Substitutions in a nanobody designed against cob(I)yrinic acid a,c-diamide adenosyltransferase

The target is cob(I)yrinic acid a,c-diamide adenosyltransferase from Eubacteriales, possibly a single domain of it.

Target sequence: MNKGMIHIYCGNGKGKTTAAVGLCARFAGSGKNALFAYFLKGQNSSEIPSLQKLGVTIIKPVQPKKFIPYMNEWELAECKQAQRLCIREITDLLKTGEYGMLVLDEILDAVSLNIIEETDVLSIIKNYPDTEVVLTGRNPSPALADIADYISRIEPVRHPYEKGISARLGIEY

Starting nanobody, numbered sequentially along the chain: QVQLQESGGGLVQAGGSLRLSCAVSGIFEKINFWYWYRQAPGKQRELVAIIGITLSTEYADSAKGRFTISRDNTKNTVYLQMDNLKPEDTAVYYCNAQTVFDGYWGQGTQVTVSS

In silico complex, binder last:
Amino acid sequence: MNKGMIHIYCGNGKGKTTAAVGLCARFAGSGKNALFAYFLKGQNSSEIPSLQKLGVTIIKPVQPKKFIPYMNEWELAECKQAQRLCIREITDLLKTGEYGMLVLDEILDAVSLNIIEETDVLSIIKNYPDTEVVLTGRNPSPALADIADYISRIEPVRHPYEKGISARLGIEY
Amino acid sequence: QVQLQESGGGLVQAGGSLRLSCAVSGIFEKINFWYWYRQAPGKQRELVAIIGITLSTEYADSAKGRFTISRDNTKNTVYLQMDNLKPEDTAVYYCNAQTVFDGYWGQGTQVTVSS
């Protein structure tokens, strides 16, 4: 593979992270190294131990305890610092040349909420053109949508939440 | 049982220096991120510095240029070098070790900077 492609899994439906995890597992199964980074993840996800067993490198900063609109100035600054350090960690690991895939889970939301600078994401893509890059979140910015090779939009047709069923271990998280 | 032990706090005159250490024992997971927090009397706990596994760092504005975070993975230890200390740096300093799954807190060490 001479050049990595850019994938976006977006939309309001369930399955964006699951699709990225599935693609990452396939990539790892090909014998190549993948880096999976979580942004704004409030809860541990049950796929993480499985990805680690596949040899996937996980980056997950401290979890925010509140939704961003409810954060005070100090909590927001801490959240930004932790998420932005994650970007520098990713860059340092990519410089080794050891990783063929990078998954940025919920990065589109981090960008839209100004937690992560869009230019930092664009720079990673530009500077590491041989790396397959996977972005997930609700809506890509116009710039990110413009550079993507794959865009898959997942929309809910039906969801158990409408019947009062909460998130379940091993399914939603 | 995971235990974190801070050390190196104490009383210092303004303009002086201190080096805090925090060692963890009983942990079998890789520590991805180390954090230093501080809490002054009557104030909220605030982040001071972060260091990741690649040794990349992030600092609060109040700490930039004066404080340096470092880590020694062979000793499972994080350090905070604090230079040019000011009375407003007086606080209890806490370390936090964050794995992929869990975060662990130390009990804190007092730093007092006199005028």
């Amino acid at each position: 593979m001479n050049k990595g492609m850019i994938h976006i899994y977006c939309g309001n439906g369930k399955g964006k992270t699951t699709a990225a995890v599935g693609l990452c597992a396939r990539f790892a199964g090909s014998g190549k190294n993948a880096l999976f980074a979580y942004f704004l993840k409030g809860q541990n996800s049950s796929e993480i131990p499985s990805l680690q067993k596949l040899g996937v490198t996980i980056i997950k900063p401290v979890q925010p305890k509140k939704f961003i609109p409810y954060m005070n100035e100090w909590e927001l600054a801490e959240c930004k610092q932790a998420q932005r350090l994650c970007i520098r960690e990713i860059t340092d690991l990519l410089k080794t040349g050891e990783y063929g895939m990078l998954v940025l889970d919920e990065i589109l939301d981090a960008v839209s909420l100004n937690i992560i600078e869009e230019t930092d994401v664009l720079s990673i893509i530009k500077n590491y053109p041989d790396t397959e890059v996977v972005l997930t979140g609700r809506n890509p910015s116009p710039a990110l949508a413009d550079i993507a090779d794959y865009i898959s939009r997942i929309e809910p047709v039906r969801h158990p939440y409408e019947k009062g069923i909460s998130a379940r271990l091993g399914i939603e998280y | 049982q995971v235990q974190l032990q801070e050390s190196g706090g104490g009383l210092v005159q303004a303009g002086g220096s201190l080096r805090l250490s925090c060692a963890v024992s009983g942990i079998f997971e890789k520590i991805n991120f180390w954090y230093w927090y501080r809490q002054a009397p009557g104030k909220q706990r605030e982040l001071v510095a972060i260091i990741g596994i690649t040794l990349s760092t992030e600092y609060a504005d109040s700490a930039k240029g004066r404080f340096t975070i470092s880590r020694d993975n062979t000793k499972n230890t994080v350090y905070l070098q604090m230079d040019n200390l000011k009375p407003e740096d007086t606080a209890v300093y806490y370390c936090n070790a964050q794995t992929v799954f869990d975060g662990y807190w130390g009990q804190g060490t007092q730093v007092t900077v006199s005028s």

All structures and binding outcomes here are computed, and none is measured.

The first design introduces I53V into CDR2 of the starting binder, which serves as the template. The backbone of I53 hydrogen bonds to target E89. The I53V form is predicted to grip the target about as tightly, and the template stands. Valine keeps the bond, which needs no particular side chain.

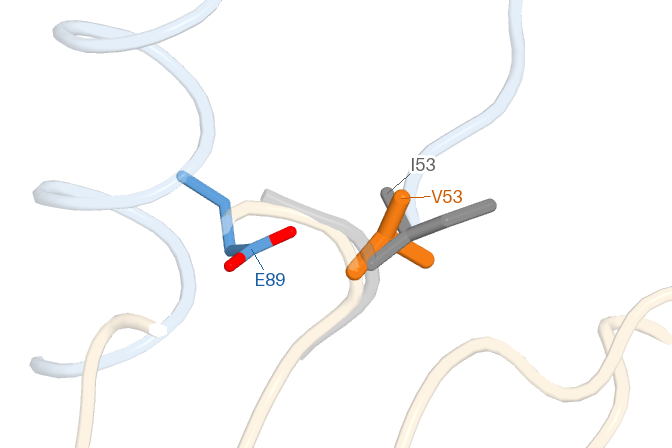
I53V beside target E89, with the old side chain gray, the new one orange and target residues blue. In every panel, a dashed line is a polar contact in that particular model; only those that persist from model to model count as bonds in the text.

G52M changes a CDR2 glycine that only grazes target L85 and E89. The predicted affinity trails the template's by a wide margin, so glycine stays. No reliable complex is modelled, perhaps because methionine finds no room against the target helix.

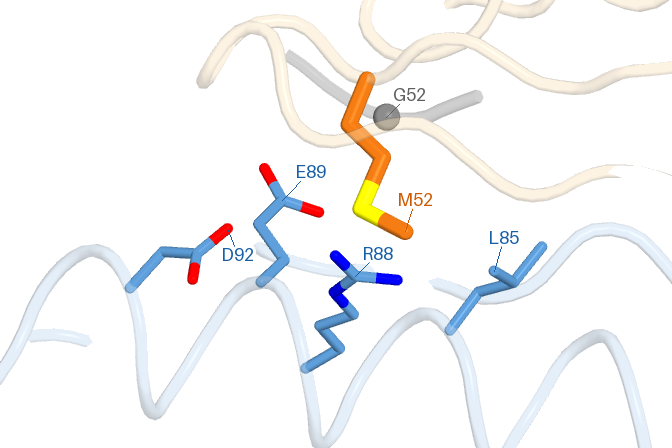
G52M with target L85, R88, E89 and D92.

S56Y replaces a CDR2 serine that hydrogen bonds to target D92. Binding is predicted to be greatly weakened, and the substitution is dropped. The binder has no dependable placement, suggesting that the ring is too bulky here.

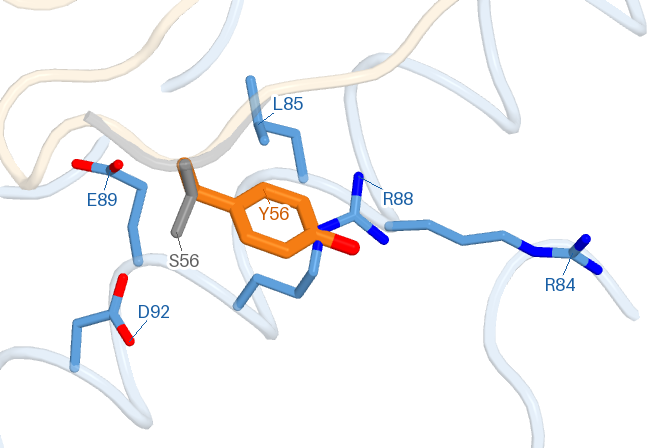
S56Y laid onto the template's pose, with target L85, R88, E89 and D92.

The next design combines Y35I in CDR1 with T57I in CDR2. Y35 packs against target V62 and hydrogen bonds to its backbone, while the T57 backbone bonds to target R88. With both in place, the binder is expected to bind far more loosely, and neither is kept. The pose is uncertain. Isoleucine lacks the tyrosine hydroxyl, but the two effects cannot be separated.

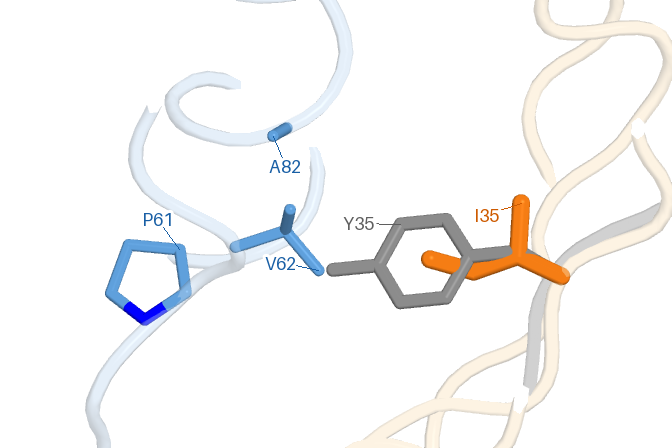
Y35I with target P61, V62 and A82.

Y59L alters a CDR2 residue whose backbone hydrogen bonds to target Q81. This form is predicted to grip about as tightly as the template, which is retained. The bond persists, so the ring appears to add little.

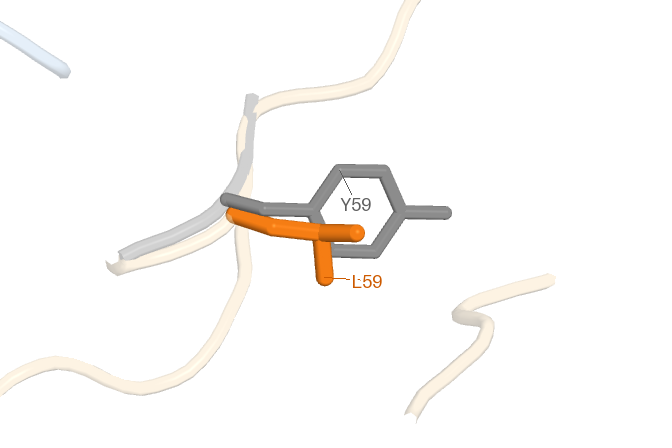
Y59L, with no target residue near enough to be drawn.

F101Y adds a hydroxyl to a CDR3 residue that rests on target I48, P49 and Q52 and bonds through its backbone to target N44. The computed affinity roughly equals the template's, and F101 stays. Tyrosine keeps I48 and P49 and hydrogen bonds to Q52 but loses the N44 bond, possibly an even trade.

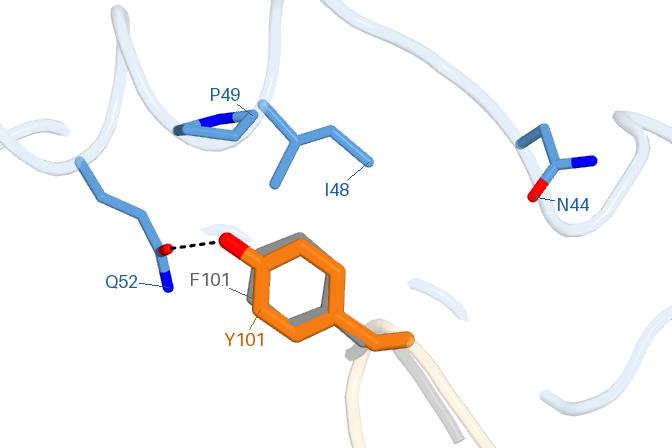
F101Y with target N44, I48, P49 and Q52.

F101L places an aliphatic side chain at the same site. Predicted binding improves, and this design becomes the template. Leucine keeps the backbone bond to target N44 and packs against N44 and I48, while binder E58 gains packing with target R88. The smaller side chain may fit more easily than a ring.

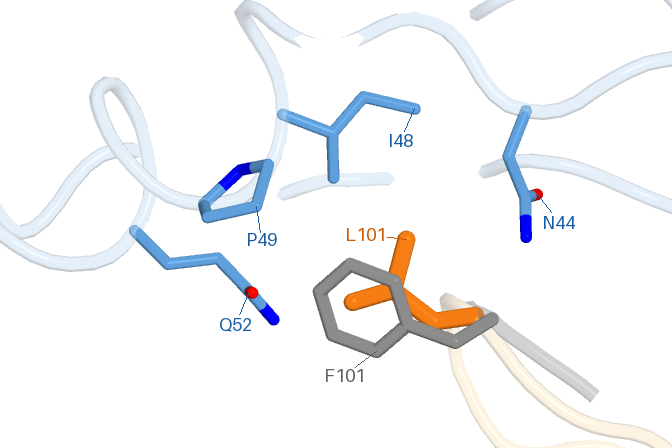
F101L with target N44, I48, P49 and Q52.

G52S gives a small polar side chain to the glycine near target L85 and E89. The binder is then expected to bind far more loosely, and the template is unchanged. Serine touches L85 and hydrogen bonds to E89, but binder I53 and T54 lose their backbone bonds to E89. Even a small side chain seems to displace the loop.

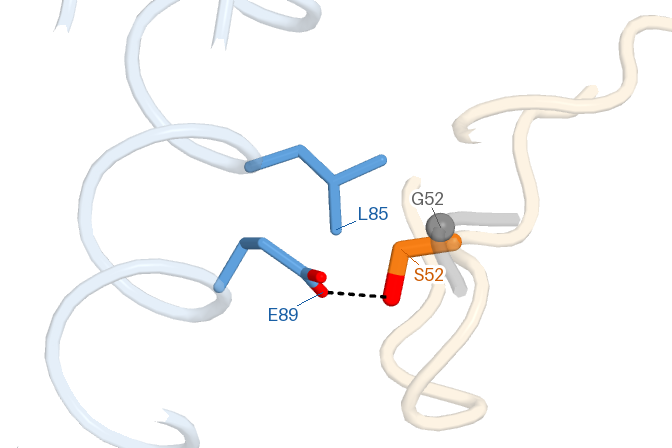
G52S with target L85 and E89.

T57V removes the hydroxyl from the CDR2 residue whose backbone bonds to target R88. This form is predicted to grip about as tightly and is not carried forward. The similarly shaped valine preserves the bond, so the hydroxyl looks dispensable.

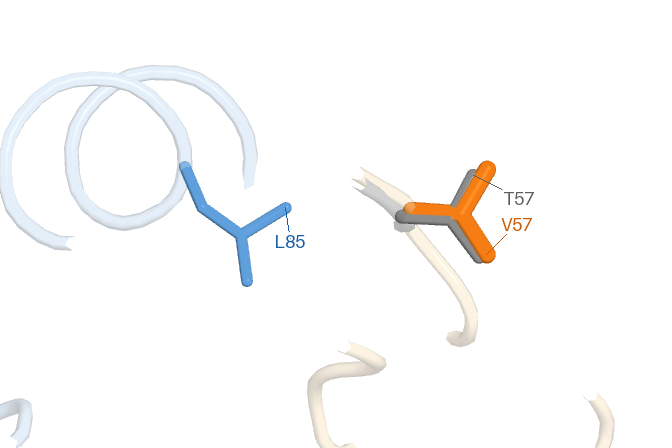
T57V with target L85.

S56D puts a carboxylate in place of the serine bonded to target D92. Its predicted affinity falls far below the template's, and it is discarded. No trustworthy pose emerges, plausibly because the acidic target residues E89 and D92 repel aspartate.

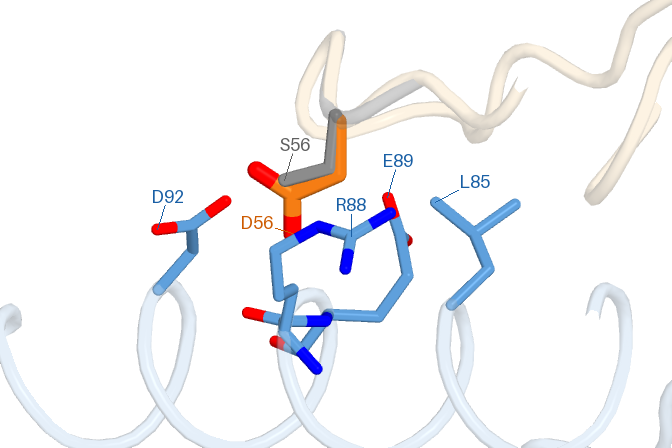
S56D laid onto the template's pose, with target L85, R88, E89 and D92.

S56N replaces that serine, still bonded to target D92, with a neutral amide. Predicted binding improves greatly, and this design becomes the template. Asparagine packs against target L85 and R88 and hydrogen bonds to E89, D92 and the R88 backbone, with its own backbone also bonding to E89. In CDR1, binder N32 gains a bond to the target K60 backbone, and F33 reaches target K60 and C86. Asparagine is about the size of aspartate but is uncharged and can donate hydrogen bonds, which probably suits this acidic patch.

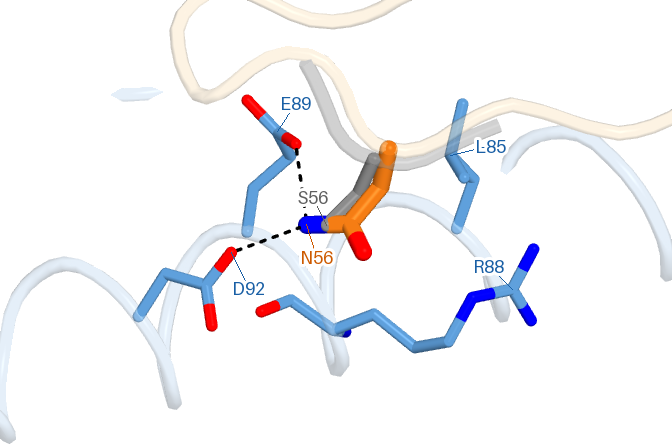
S56N with target L85, R88, E89 and D92.

Y35M replaces the tyrosine that packs against target V62 and bonds to its backbone. With methionine, the binder is expected to bind more loosely, so Y35 stays. The packing survives but the bond does not, and binder N32 and F33 lose target K60. The hydroxyl may help anchor CDR1 to this target loop.

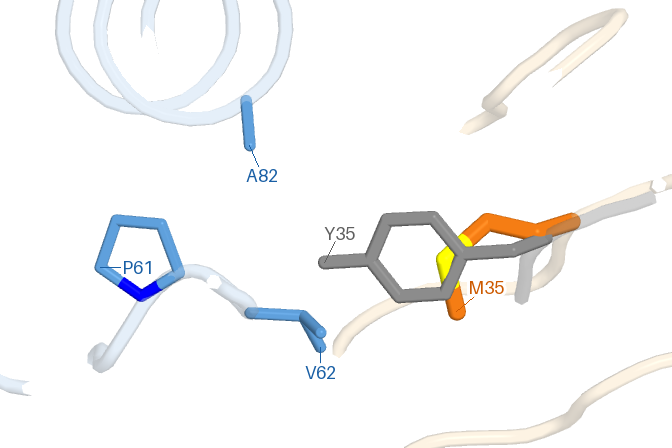
Y35M with target P61, V62 and A82.

F33R changes the CDR1 ring lying among target I59, K60, P61, L85, C86 and E89. This form is predicted to grip far less tightly and is dropped. Arginine forms a salt bridge with E89 and bonds to the target A82 backbone, but gives up I59, K60 and C86, and binder T54 loses its backbone bond to E89. The new polar contacts apparently cannot replace a ring in this largely hydrophobic site.

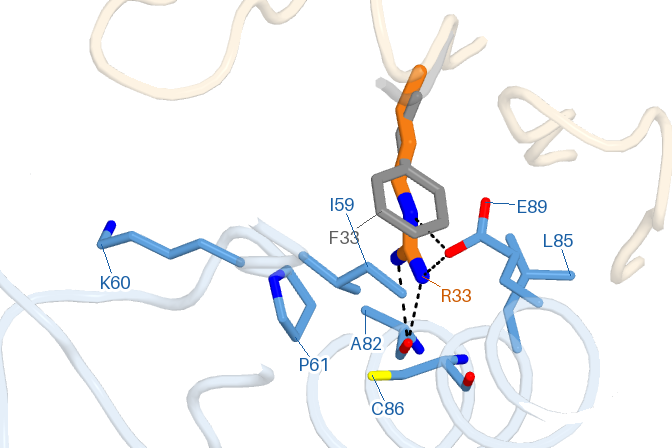
F33R with target I59, K60, P61, A82, L85, C86 and E89.

The next design pairs N56S with E58D in CDR2. N56 engages target L85, R88, E89 and D92, while E58 lies against target Q81 and forms a salt bridge with R88. The computed affinity is far below the template's, and neither is kept. Serine retains only the D92 bond, and the shorter aspartate loses the salt bridge. Undoing S56N probably costs much, and the share due to E58D is unknown.

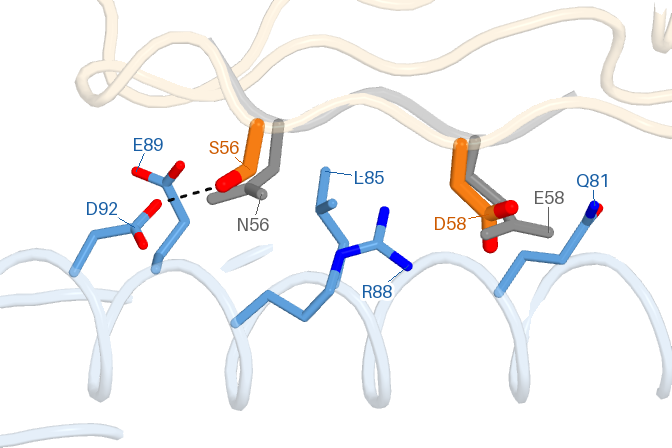
N56S and E58D with target Q81, L85, R88, E89 and D92.

Y35V is combined with I50L in CDR2. Y35 packs against and bonds to target V62, and I50 rests on target Q81, A82 and L85. Predicted binding is greatly weakened, and the template stands. Valine touches V62 without the hydrogen bond, and leucine loses Q81. This agrees with a preference for tyrosine at 35, though either substitution could contribute.

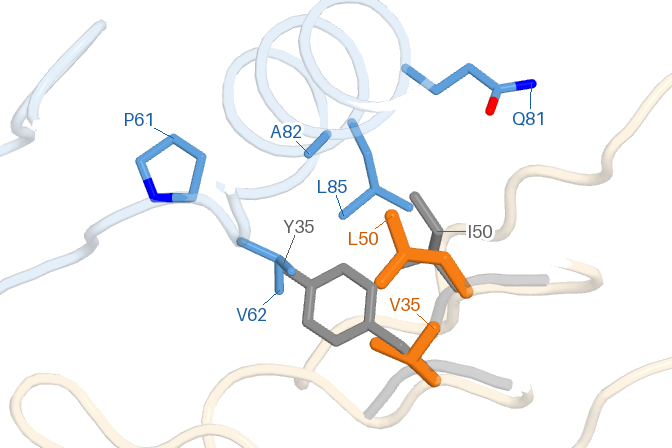
Y35V and I50L with target P61, V62, Q81, A82 and L85.

V100A and D102G shrink two CDR3 residues. V100 contacts target I48 and I58, and D102 only brushes target N44. With both in place, the binder is expected to bind more tightly, and this design becomes the template. Alanine keeps I58, glycine stays marginal, and binder Q98 gains packing with target P61. The loop may settle more easily, but the contacts explain little and neither substitution is tested alone.

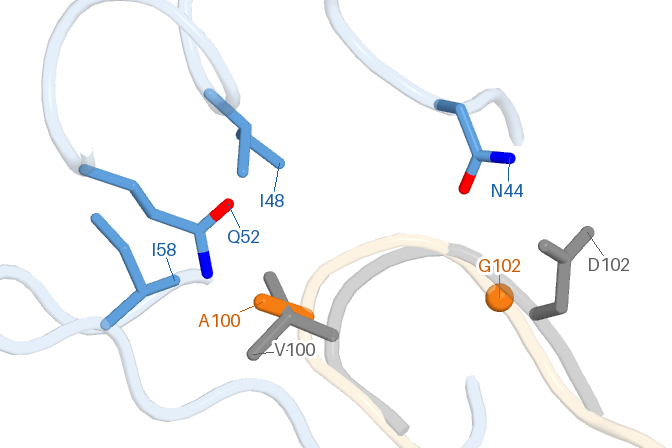
V100A and D102G with target N44, I48, Q52 and I58.

F33Q is paired with N56Y. F33 sits between target residues 59 to 61 and the helix bearing L85, C86 and E89, while N56 bonds to target E89 and D92. This form is predicted to grip far less tightly and is not kept. No credible complex is modelled. Tyrosine at 56 is already unfavorable alone, so the effect of F33Q is unresolved.

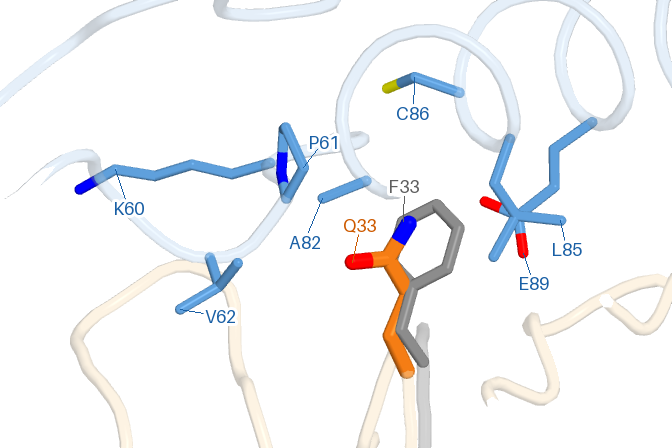
F33Q with target K60, P61, V62, L85, C86 and E89.

G52L puts a branched hydrophobic side chain on the glycine that skims target L85 and E89. The predicted affinity trails the template's by far, and glycine stays. The pose is again unreliable, consistent with the lack of room inferred for methionine and serine.

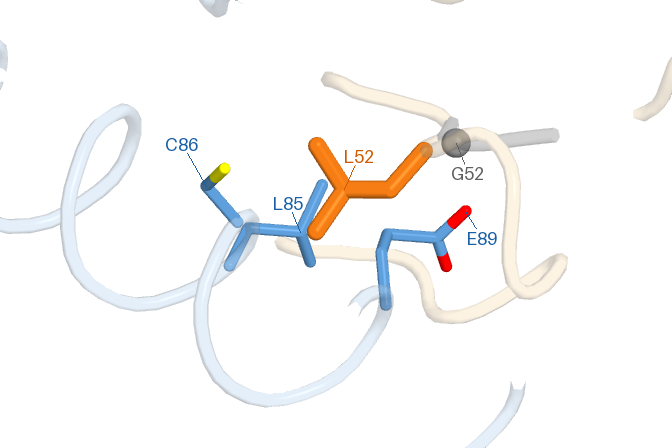
G52L laid onto the template's pose, with target L85, C86 and E89.

The best design overall carries S56N, V100A, F101L and D102G. It is predicted to bind far better than the starting nanobody, with a confidently modelled interface.

Final sequence: QVQLQESGGGLVQAGGSLRLSCAVSGIFEKINFWYWYRQAPGKQRELVAIIGITLNTEYADSAKGRFTISRDNTKNTVYLQMDNLKPEDTAVYYCNAQTALGGYWGQGTQVTVSS

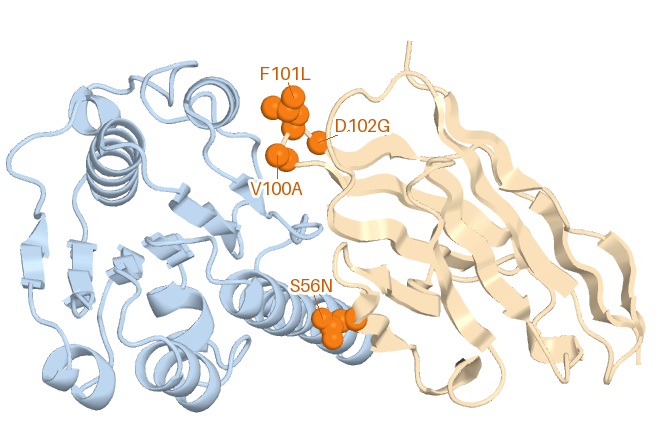
The final complex, with the target pale blue, the binder pale orange and the side chains that differ from the start as orange spheres.

The predictions favor a binder whose CDR2 lies close along the target helix from Q81 to L93. This calls for glycine at binder position 52 and asparagine at 56, with T54 and N56 bonding to target E89 and D92. Binder I50 against target L85 and binder E58 paired with target R88 look worth keeping, although neither is changed alone. Binder positions 53, 57 and 59 bond through their backbones and tolerate the aliphatic replacements tried singly.

In CDR1, the predictions favor phenylalanine at 33, between target P61 and L85, and tyrosine at 35 to reach the target V62 backbone. In CDR3 they favor leucine at 101 near target I48 and P49, flanked by alanine at 100 and glycine at 102, which are supported only as a pair. They disfavor adding a side chain at 52, a ring or negative charge at 56, arginine at 33 and non-aromatic hydrophobic residues at 35, even where the substitution makes new contacts of its own.